The target was restriction endonuclease subunit S from Alphaproteobacteria.

Target sequence: METKYNIGDIFLRGFAYPTEWEVINIKLINDIVHYELKDVRSPKSVVLSEWALIKDDSWKFHKSGNSVNQQED

Starting nanobody, numbered sequentially along its chain: EVQLVESGGGLVQPGRSLTLSCAASGSFDSDDVDGWYRQAPGKQRELVAAIYEDRTNYADSVKGRFTISRDNAKNSIYLQMNSLRPEDTALYYCARETFAGSVRTYWGQGTQVTVSS

This is the structural model for those sequences.
């Protein structure tokens, strides 16, 4: 499965108080890529389509999780 | 639907204090982010303070002088402004970002704060 974003990637949600959300799961719903994002500071999570992450200005890619499997940070 | 109404603006001398109030109507969700923005003539609107749950954030220019607070029971947001300076002169707006469903921001009409001798 080819996806634009990866598990461990961090997004910012919102404008006035941006919060950090981590991609913790990737799944297909009706053959459309969806990401499960978890707030890094709370148990809250949401599921968004890849389209929603690309097109919704309230969500911004923040940083890659490509170092997640190397060390605890 | 959320409606926001600001009050408490006025003309004050430098060094004095004001408290702005924002009465919200409609739904409230603990996931909402509330904030105060300001816009001076000829400038872009800027975030002054934000509150999310029990956490707050401030513009560097107001840290230590301004305090945002929220009373969830009254559905009200406040901005305590101390040690006011002429450069704090602006139209102050209350805003609420909601996240249930799509992300939306609701704005008040603004209340004018003028700091002048």
């Amino acid at each position: 499965m080819e996806t634009k974003y990866n598990i461990g990637d961090i997004f910012l949600r919102g404008f006035a108080y941006p919060t950090e959300w981590e991609v913790i799961n990737i799944k297909l719903i009706n053959d459309i890529v969806h990401y499960e994002l978890k707030d890094v500071r709370s148990p809250k999570s949401v599921v968004l389509s890849e389209w929603a992450l690309i097109k919704d200005d309230s969500w911004k890619f923040h940083k890659s999780g490509n170092s997640v499997n190397q060390q605890e940070d | 639907e959320v409606q926001l109404v600001e009050s408490g603006g006025g003309l004050v001398q430098p060094g004095r204090s004001l408290t702005l109030s924002c009465a919200a109507s409609g739904s409230f969700d603990s996931d909402d982010v509330d904030g105060w923005y300001r816009q001076a003539p000829g400038k872009q609107r800027e975030l002054v303070a934000a509150i999310y749950e029990d956490r707050t954030n401030y513009a560097d220019s107001v840290k230590g002088r301004f305090t945002i607070s929220r009373d969830n029971a009254k559905n009200s947001i406040y901005l305590q402004m101390n040690s006011l300076r002429p450069e704090d002169t602006a139209l102050y707006y209350c805003a609420r970002e909601t996240f249930a469903g799509s992300v939306r921001t609701y704005w008040g009409q603004g209340t004018q704060v003028t700091v002048s001798s």

All structures and binding outcomes here were computed, and none was checked by experiment.

The first candidate put Y52F and R55Y into the nanobody's CDR2, and predicted binding was weaker. Both original residues had rested against target Y17, with Y52 also touching target T19 and hydrogen-bonding to K44. Phenylalanine lacks the hydroxyl for that bond, a possible cost, but the variant could not be placed reliably. The starting design remained the baseline.

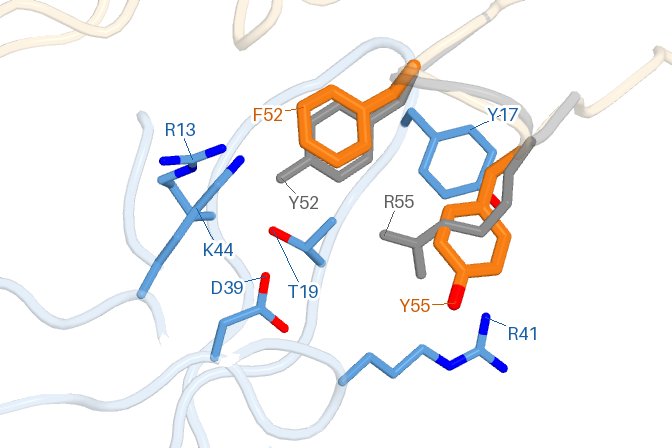
Y52F and R55Y on the earlier pose, with old side chains in gray, new ones in orange and target residues, including Y17, R41 and K44, in blue. Each close-up shows one of several predicted models, with close polar atoms joined by dashes; the text goes by what most predictions agree on, which may be fewer bonds.

Pairing N57I in CDR2 with F99Q in CDR3 also weakened predicted binding. N57 had lain against target Y17, and F99 against target R13 and G14. No dependable pose emerged to show which change mattered.

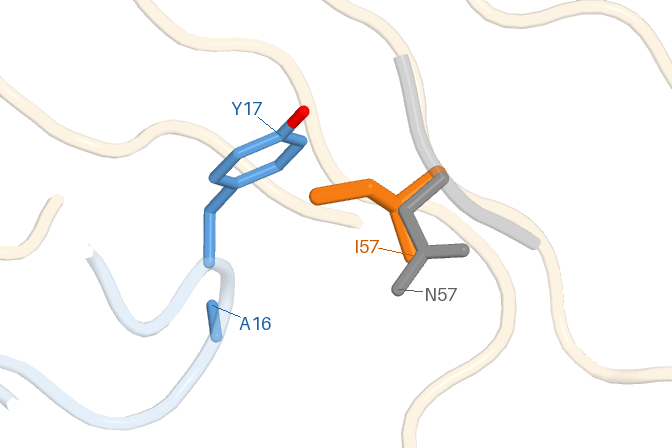
N57I overlaid on the earlier pose, beside target A16 and Y17.

With N57R alone, predicted binding became much stronger. Arginine kept the contact with target Y17 and added a hydrogen bond to the backbone of A16, plausibly thanks to its longer reach. The nanobody shifted, bringing its framework Y37 against target F15 and its R45 into a salt bridge with target D57, while its D31 lost a salt bridge to target K44. N57R entered the baseline.

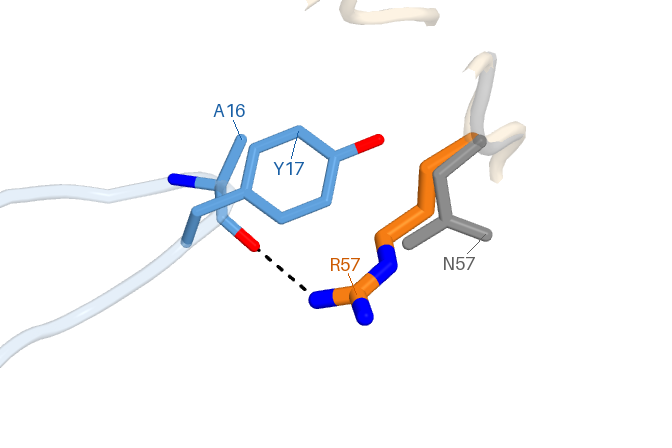
N57R beside target A16 and Y17, with the old binder laid onto the new pose.

The CDR3 mutations T98V and A100S gave weaker predicted binding. The backbone at these positions had hydrogen-bonded to target R13 and K44, respectively, and neither replacement held a steady contact. The pose moved, losing the framework contacts of Y37 and R45. The side chains may have mattered by shaping the loop.

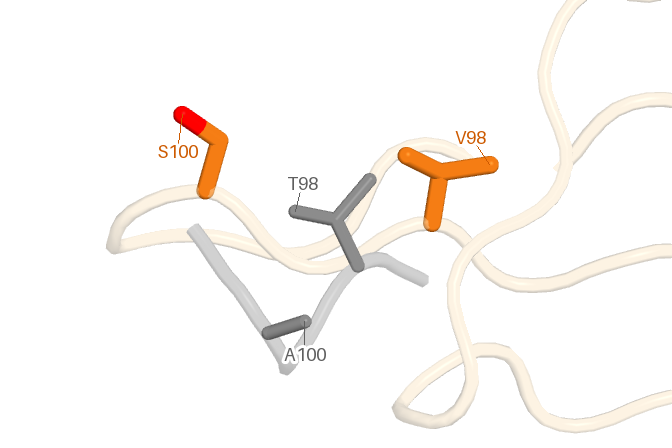
T98V and A100S, with no target residue close enough to draw.

T105E made predicted binding much weaker. This CDR3 threonine had only grazed target R13, F15 and S58. Glutamate settled against F15, but in a shifted pose where nanobody Y37 had left that ring and R45 had lost target D57. A longer, charged side chain seemed a poor fit here.

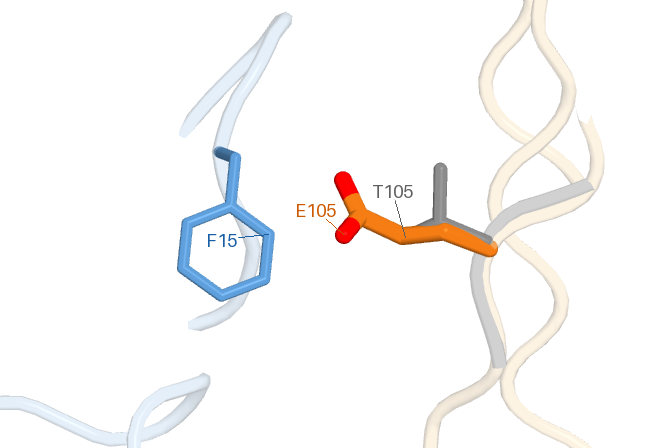
T105E and target F15, with the old binder laid onto the new pose.

Next came F99I with T105Y, for which predicted binding was far weaker. In the baseline, nanobody F99 lay against target W21 and K44. Isoleucine removed its flat ring while tyrosine added bulk at 105. Either could have hurt, and the modelled complex was too uncertain to tell.

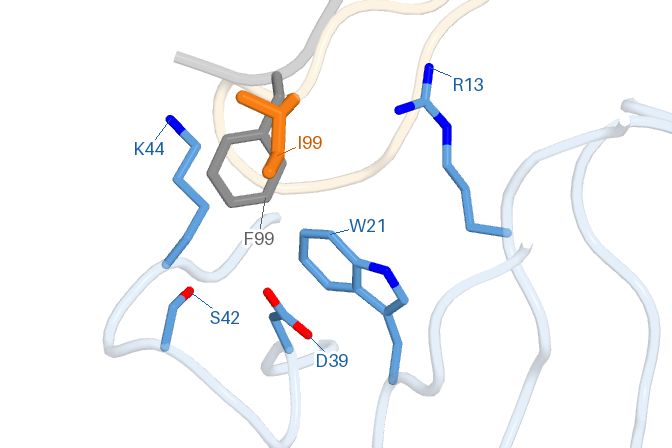
F99I on the earlier pose, near target R13, W21 and K44.

R57Y left predicted binding much weaker, with no trustworthy pose. Tyrosine could in principle stack on target Y17, but it probably could not reproduce the way arginine both lay along that ring and bonded to the backbone of target A16.

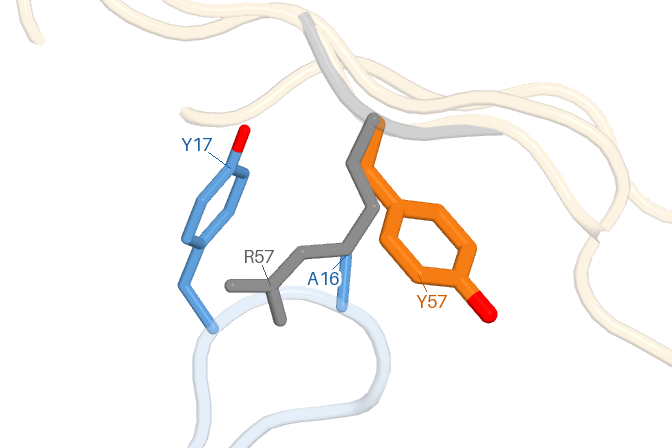
R57Y superimposed on the earlier pose, with target A16 and Y17.

A candidate carrying Y52F and F99Y had stronger predicted binding. Nanobody position 52 stayed against target Y17. Y99 kept the contacts with target W21 and K44, and added hydrogen bonds to D39 and S42, plus a bond from its backbone to K44. Nanobody T105 also gained a hydrogen bond to target R13. The new hydroxyl at 99 was the likeliest cause, though it was not tested alone. Both mutations were carried forward.

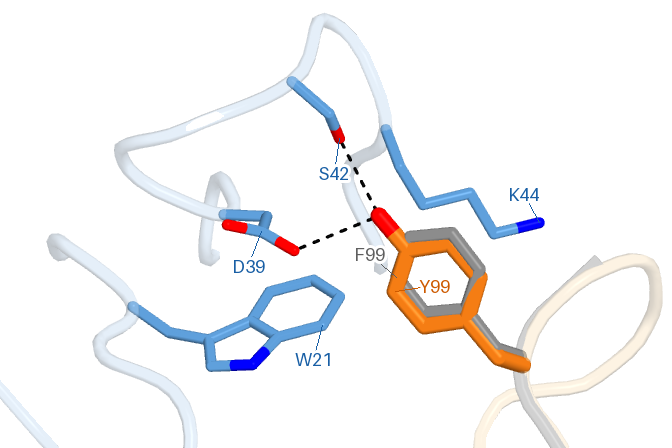
F99Y among target W21, D39, S42 and K44.

D31S in CDR1, together with F52L, strengthened predicted binding again. Position 31 had no stable target contact before or after, and leucine met target Y17 as phenylalanine had. Nearby, nanobody R55 gained packing and a backbone hydrogen bond with Y17. CDR2 may have settled more closely, but neither mutation could be credited separately. This became the baseline.

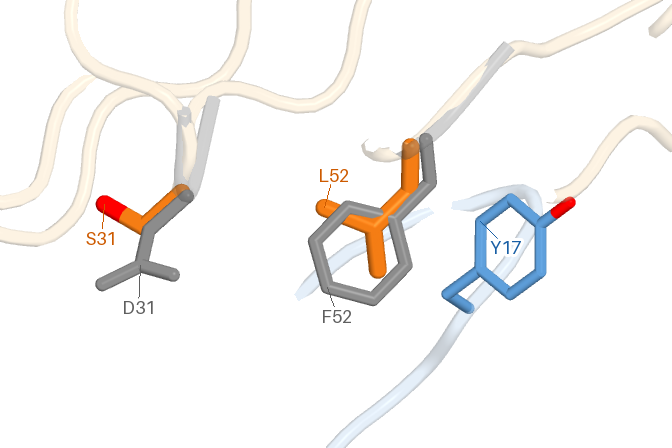
F52L and D31S, shown with target Y17.

When R57W was combined with Y99E, predicted binding was much weaker. No reliable pose was found. The pair removed both the arginine that bonded to target A16 and the tyrosine that bonded to target D39 and S42, so it probably disturbed CDR2 and CDR3 at once.

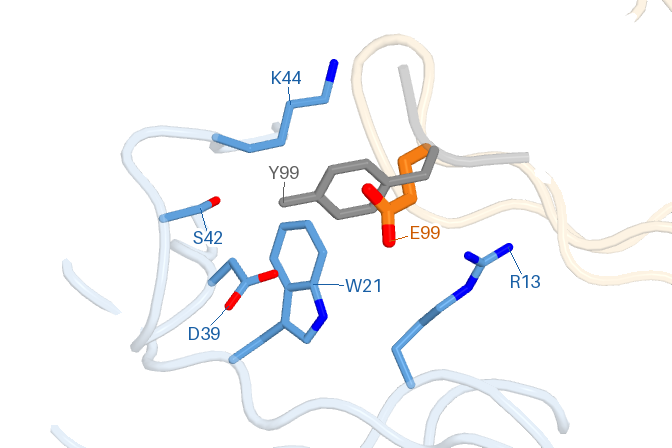
Y99E on the earlier pose, near target W21, D39, S42 and K44.

A50L with R57S likewise produced far weaker predicted binding and an uncertain placement. Nanobody A50 had just brushed target A16 and Y17, so leucine may have crowded them. Serine was probably too short to replace arginine's contacts with the same residues.

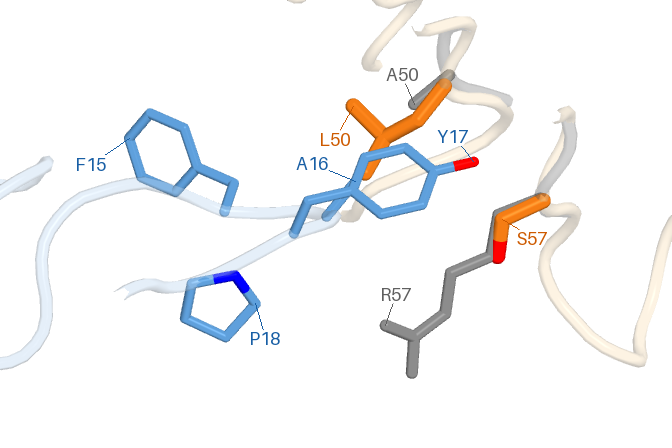
R57S and A50L on the earlier pose, beside target F15, A16, Y17 and P18.

After the single mutation T105A, predicted binding was much weaker. In this baseline the threonine hydrogen-bonded to target R13 and S58, whereas alanine, with no hydroxyl, made no lasting contact. The pose shifted, and nanobody Y37 came away from target F15. This small polar residue appeared to help hold the wider interface in place.

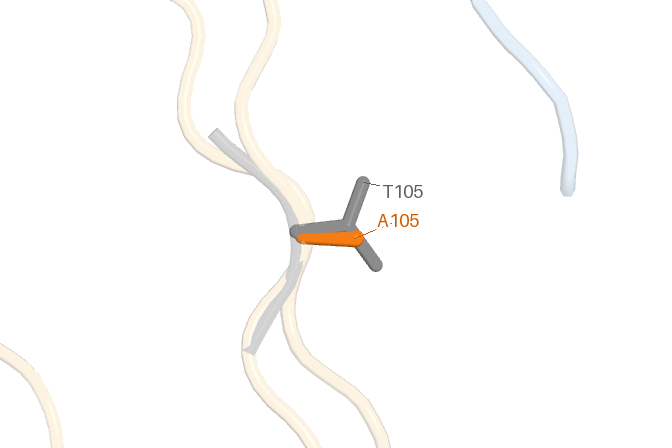
T105A, with the old binder laid onto the new pose and no target residue near enough to draw.

Y99L weakened predicted binding. Leucine still touched target W21 but lost the interactions with D39, S42 and K44. Hydrophobic contact alone seemed to supply only part of what tyrosine offered.

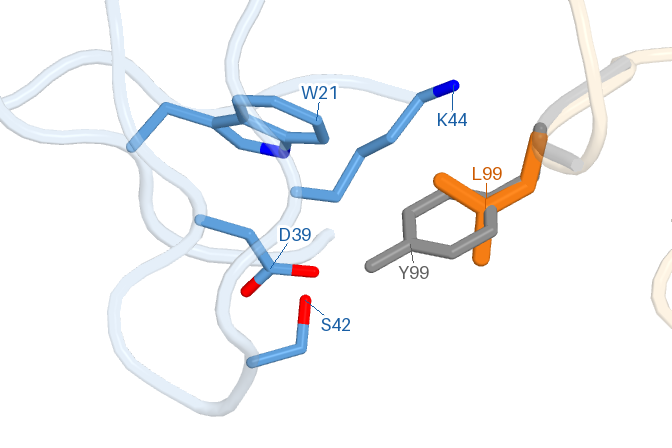
Y99L with target W21, D39, S42 and K44.

Predicted binding for A100L plus T105I was much weaker. Position 100 lost its backbone bond to target K44, and isoleucine traded threonine's hydrogen bonds for contact with target F15. As with T105E, the pose moved and nanobody Y37 lost F15. Isoleucine is branched like threonine, which hinted that shape was not enough, although A100L may have shared the blame.

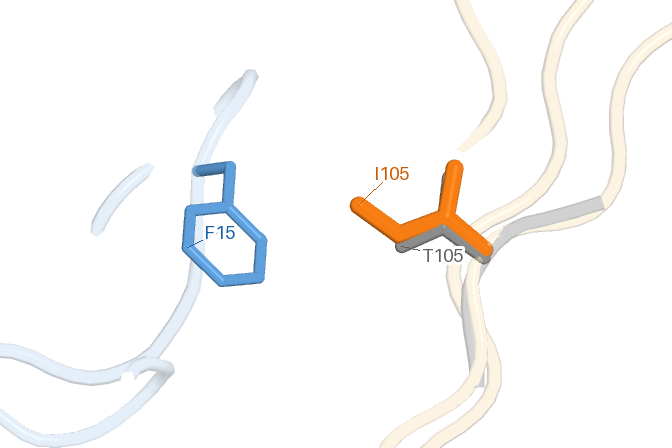
T105I and target F15, with the old binder laid onto the new pose.

T98V and Y99N together made predicted binding far weaker, leaving no credible pose. Asparagine can form hydrogen bonds, but it probably lacked the length to reach target D39 and S42 while covering W21. T98V may also have disturbed the backbone bond to target R13.

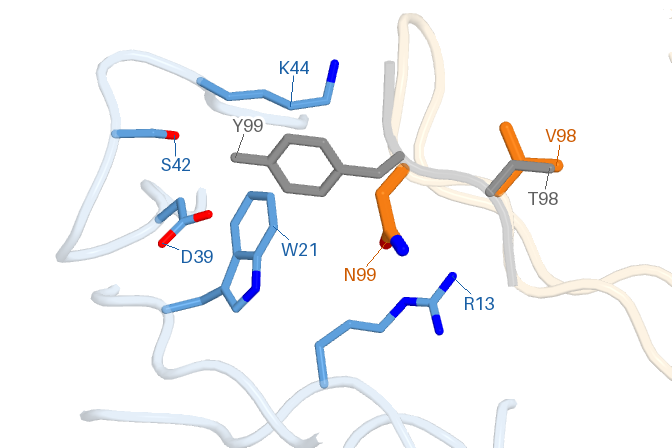
Y99N and T98V with target R13, W21, D39, S42 and K44.

With L52F and G101M, predicted binding was about the same, and the baseline was kept. Phenylalanine still met target Y17, while backbone bonds from nanobody 101 to target K44 and from nanobody R55 to Y17 disappeared. The contacts did not explain why those losses cost so little.

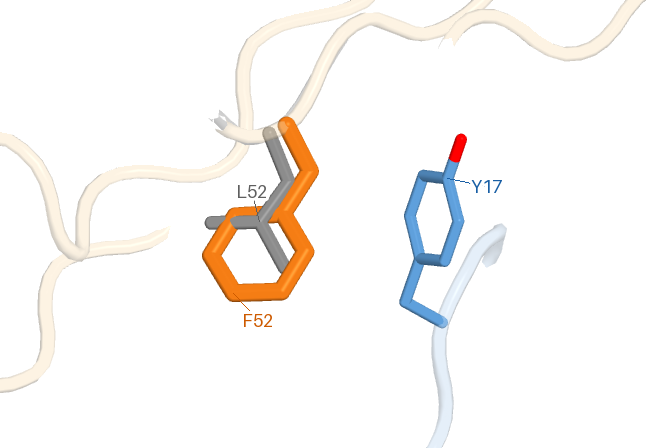
L52F next to target Y17.

The CDR3 pair E97N and G101Q gave much weaker predicted binding, and the complex could not be modelled with confidence. E97 had lain against target G14 and hydrogen-bonded to the backbone of F15. Since position 101 had accepted methionine, shortening E97 was the likelier problem, though this remained an inference.

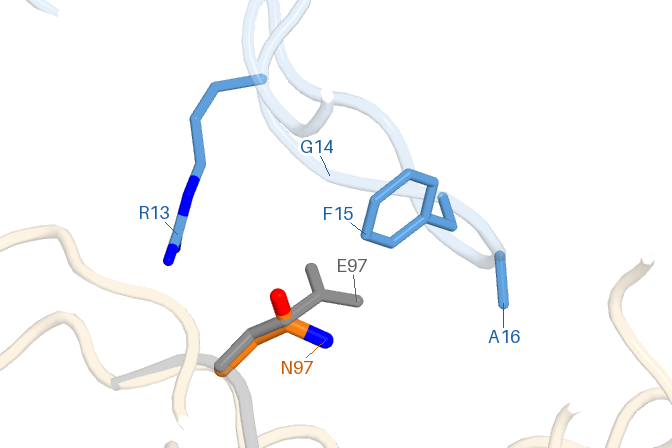
E97N on the earlier pose, alongside target R13, G14, F15 and A16.

On its own, Y99E led to weaker predicted binding. Glutamate stayed against target W21 but lost tyrosine's hydrogen bonds and put a negative charge near target D39, where repulsion would be expected. The drop was smaller than when R57W accompanied it, suggesting that R57W had done damage of its own.

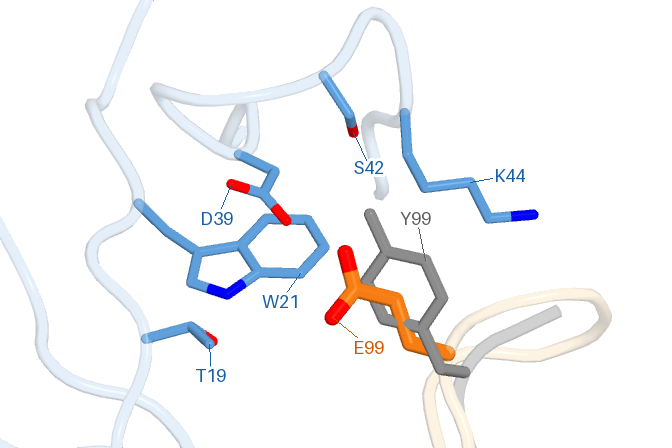
Y99E among target T19, W21, D39, S42 and K44.

R55G combined with R104K made predicted binding much weaker. R55 had lain against target Y17 and bonded to it through its backbone, while the backbone of R104 had bonded to target R13. Neither replacement kept a steady contact, and the nanobody took a different pose. Glycine may have loosened CDR2, but the two effects could not be separated.

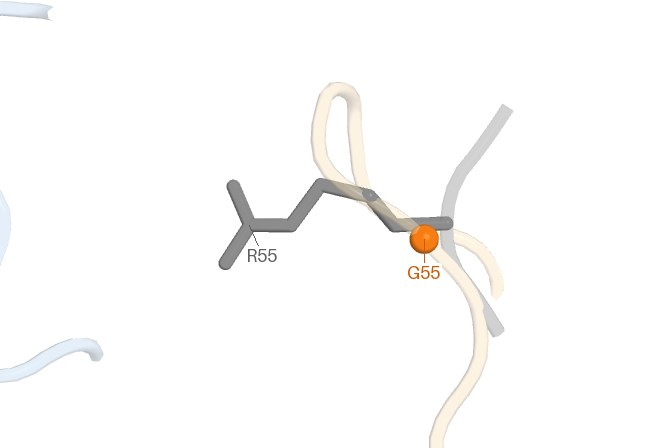
R55G, with the old binder laid onto the new pose and no target residue within drawing range.

The best design overall carried D31S, Y52L, N57R and F99Y. Its predicted binding was much stronger than that of the starting nanobody, with moderate confidence in the modelled interface.

Final sequence: EVQLVESGGGLVQPGRSLTLSCAASGSFDSSDVDGWYRQAPGKQRELVAAILEDRTRYADSVKGRFTISRDNAKNSIYLQMNSLRPEDTALYYCARETYAGSVRTYWGQGTQVTVSS

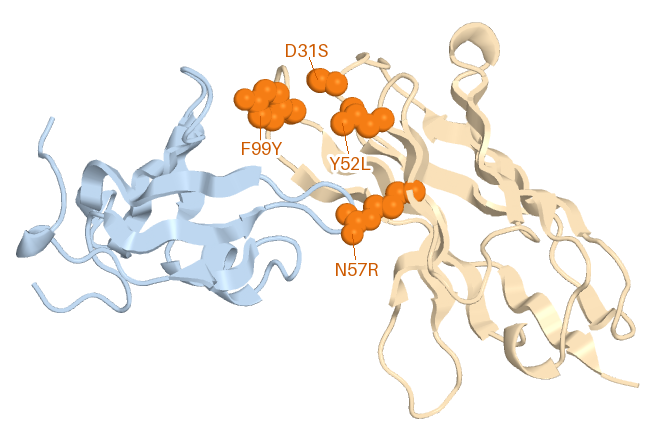
The whole final complex, with the target in pale blue, the binder in pale orange and side chains that differ from the start as orange spheres.

Taken together, the predictions favored a binder built around three positions. At 57 they favored arginine, which could lie along target Y17 and donate a hydrogen bond to the backbone of A16. At 99 they favored tyrosine, with a ring for target W21 and K44 and a hydroxyl for D39 and S42. At 105 they favored threonine, small and able to hydrogen-bond to target R13 and S58.

Around these, the preferred pose kept nanobody Y37 on target F15, nanobody R45 paired with target D57, and nanobody E97 against the target's G14 and F15. The CDR3 backbone bonded to target R13 and K44, and either leucine or phenylalanine at binder position 52 could cover target Y17.

The predictions argued against replacing R57, putting an aliphatic or acidic residue at 99, and enlarging T105 or removing its hydroxyl. They also suggested caution at binder positions 55, 98, 100 and 104, where the hydrogen bonds came from the backbone, yet paired side-chain changes still came with weaker predicted binding.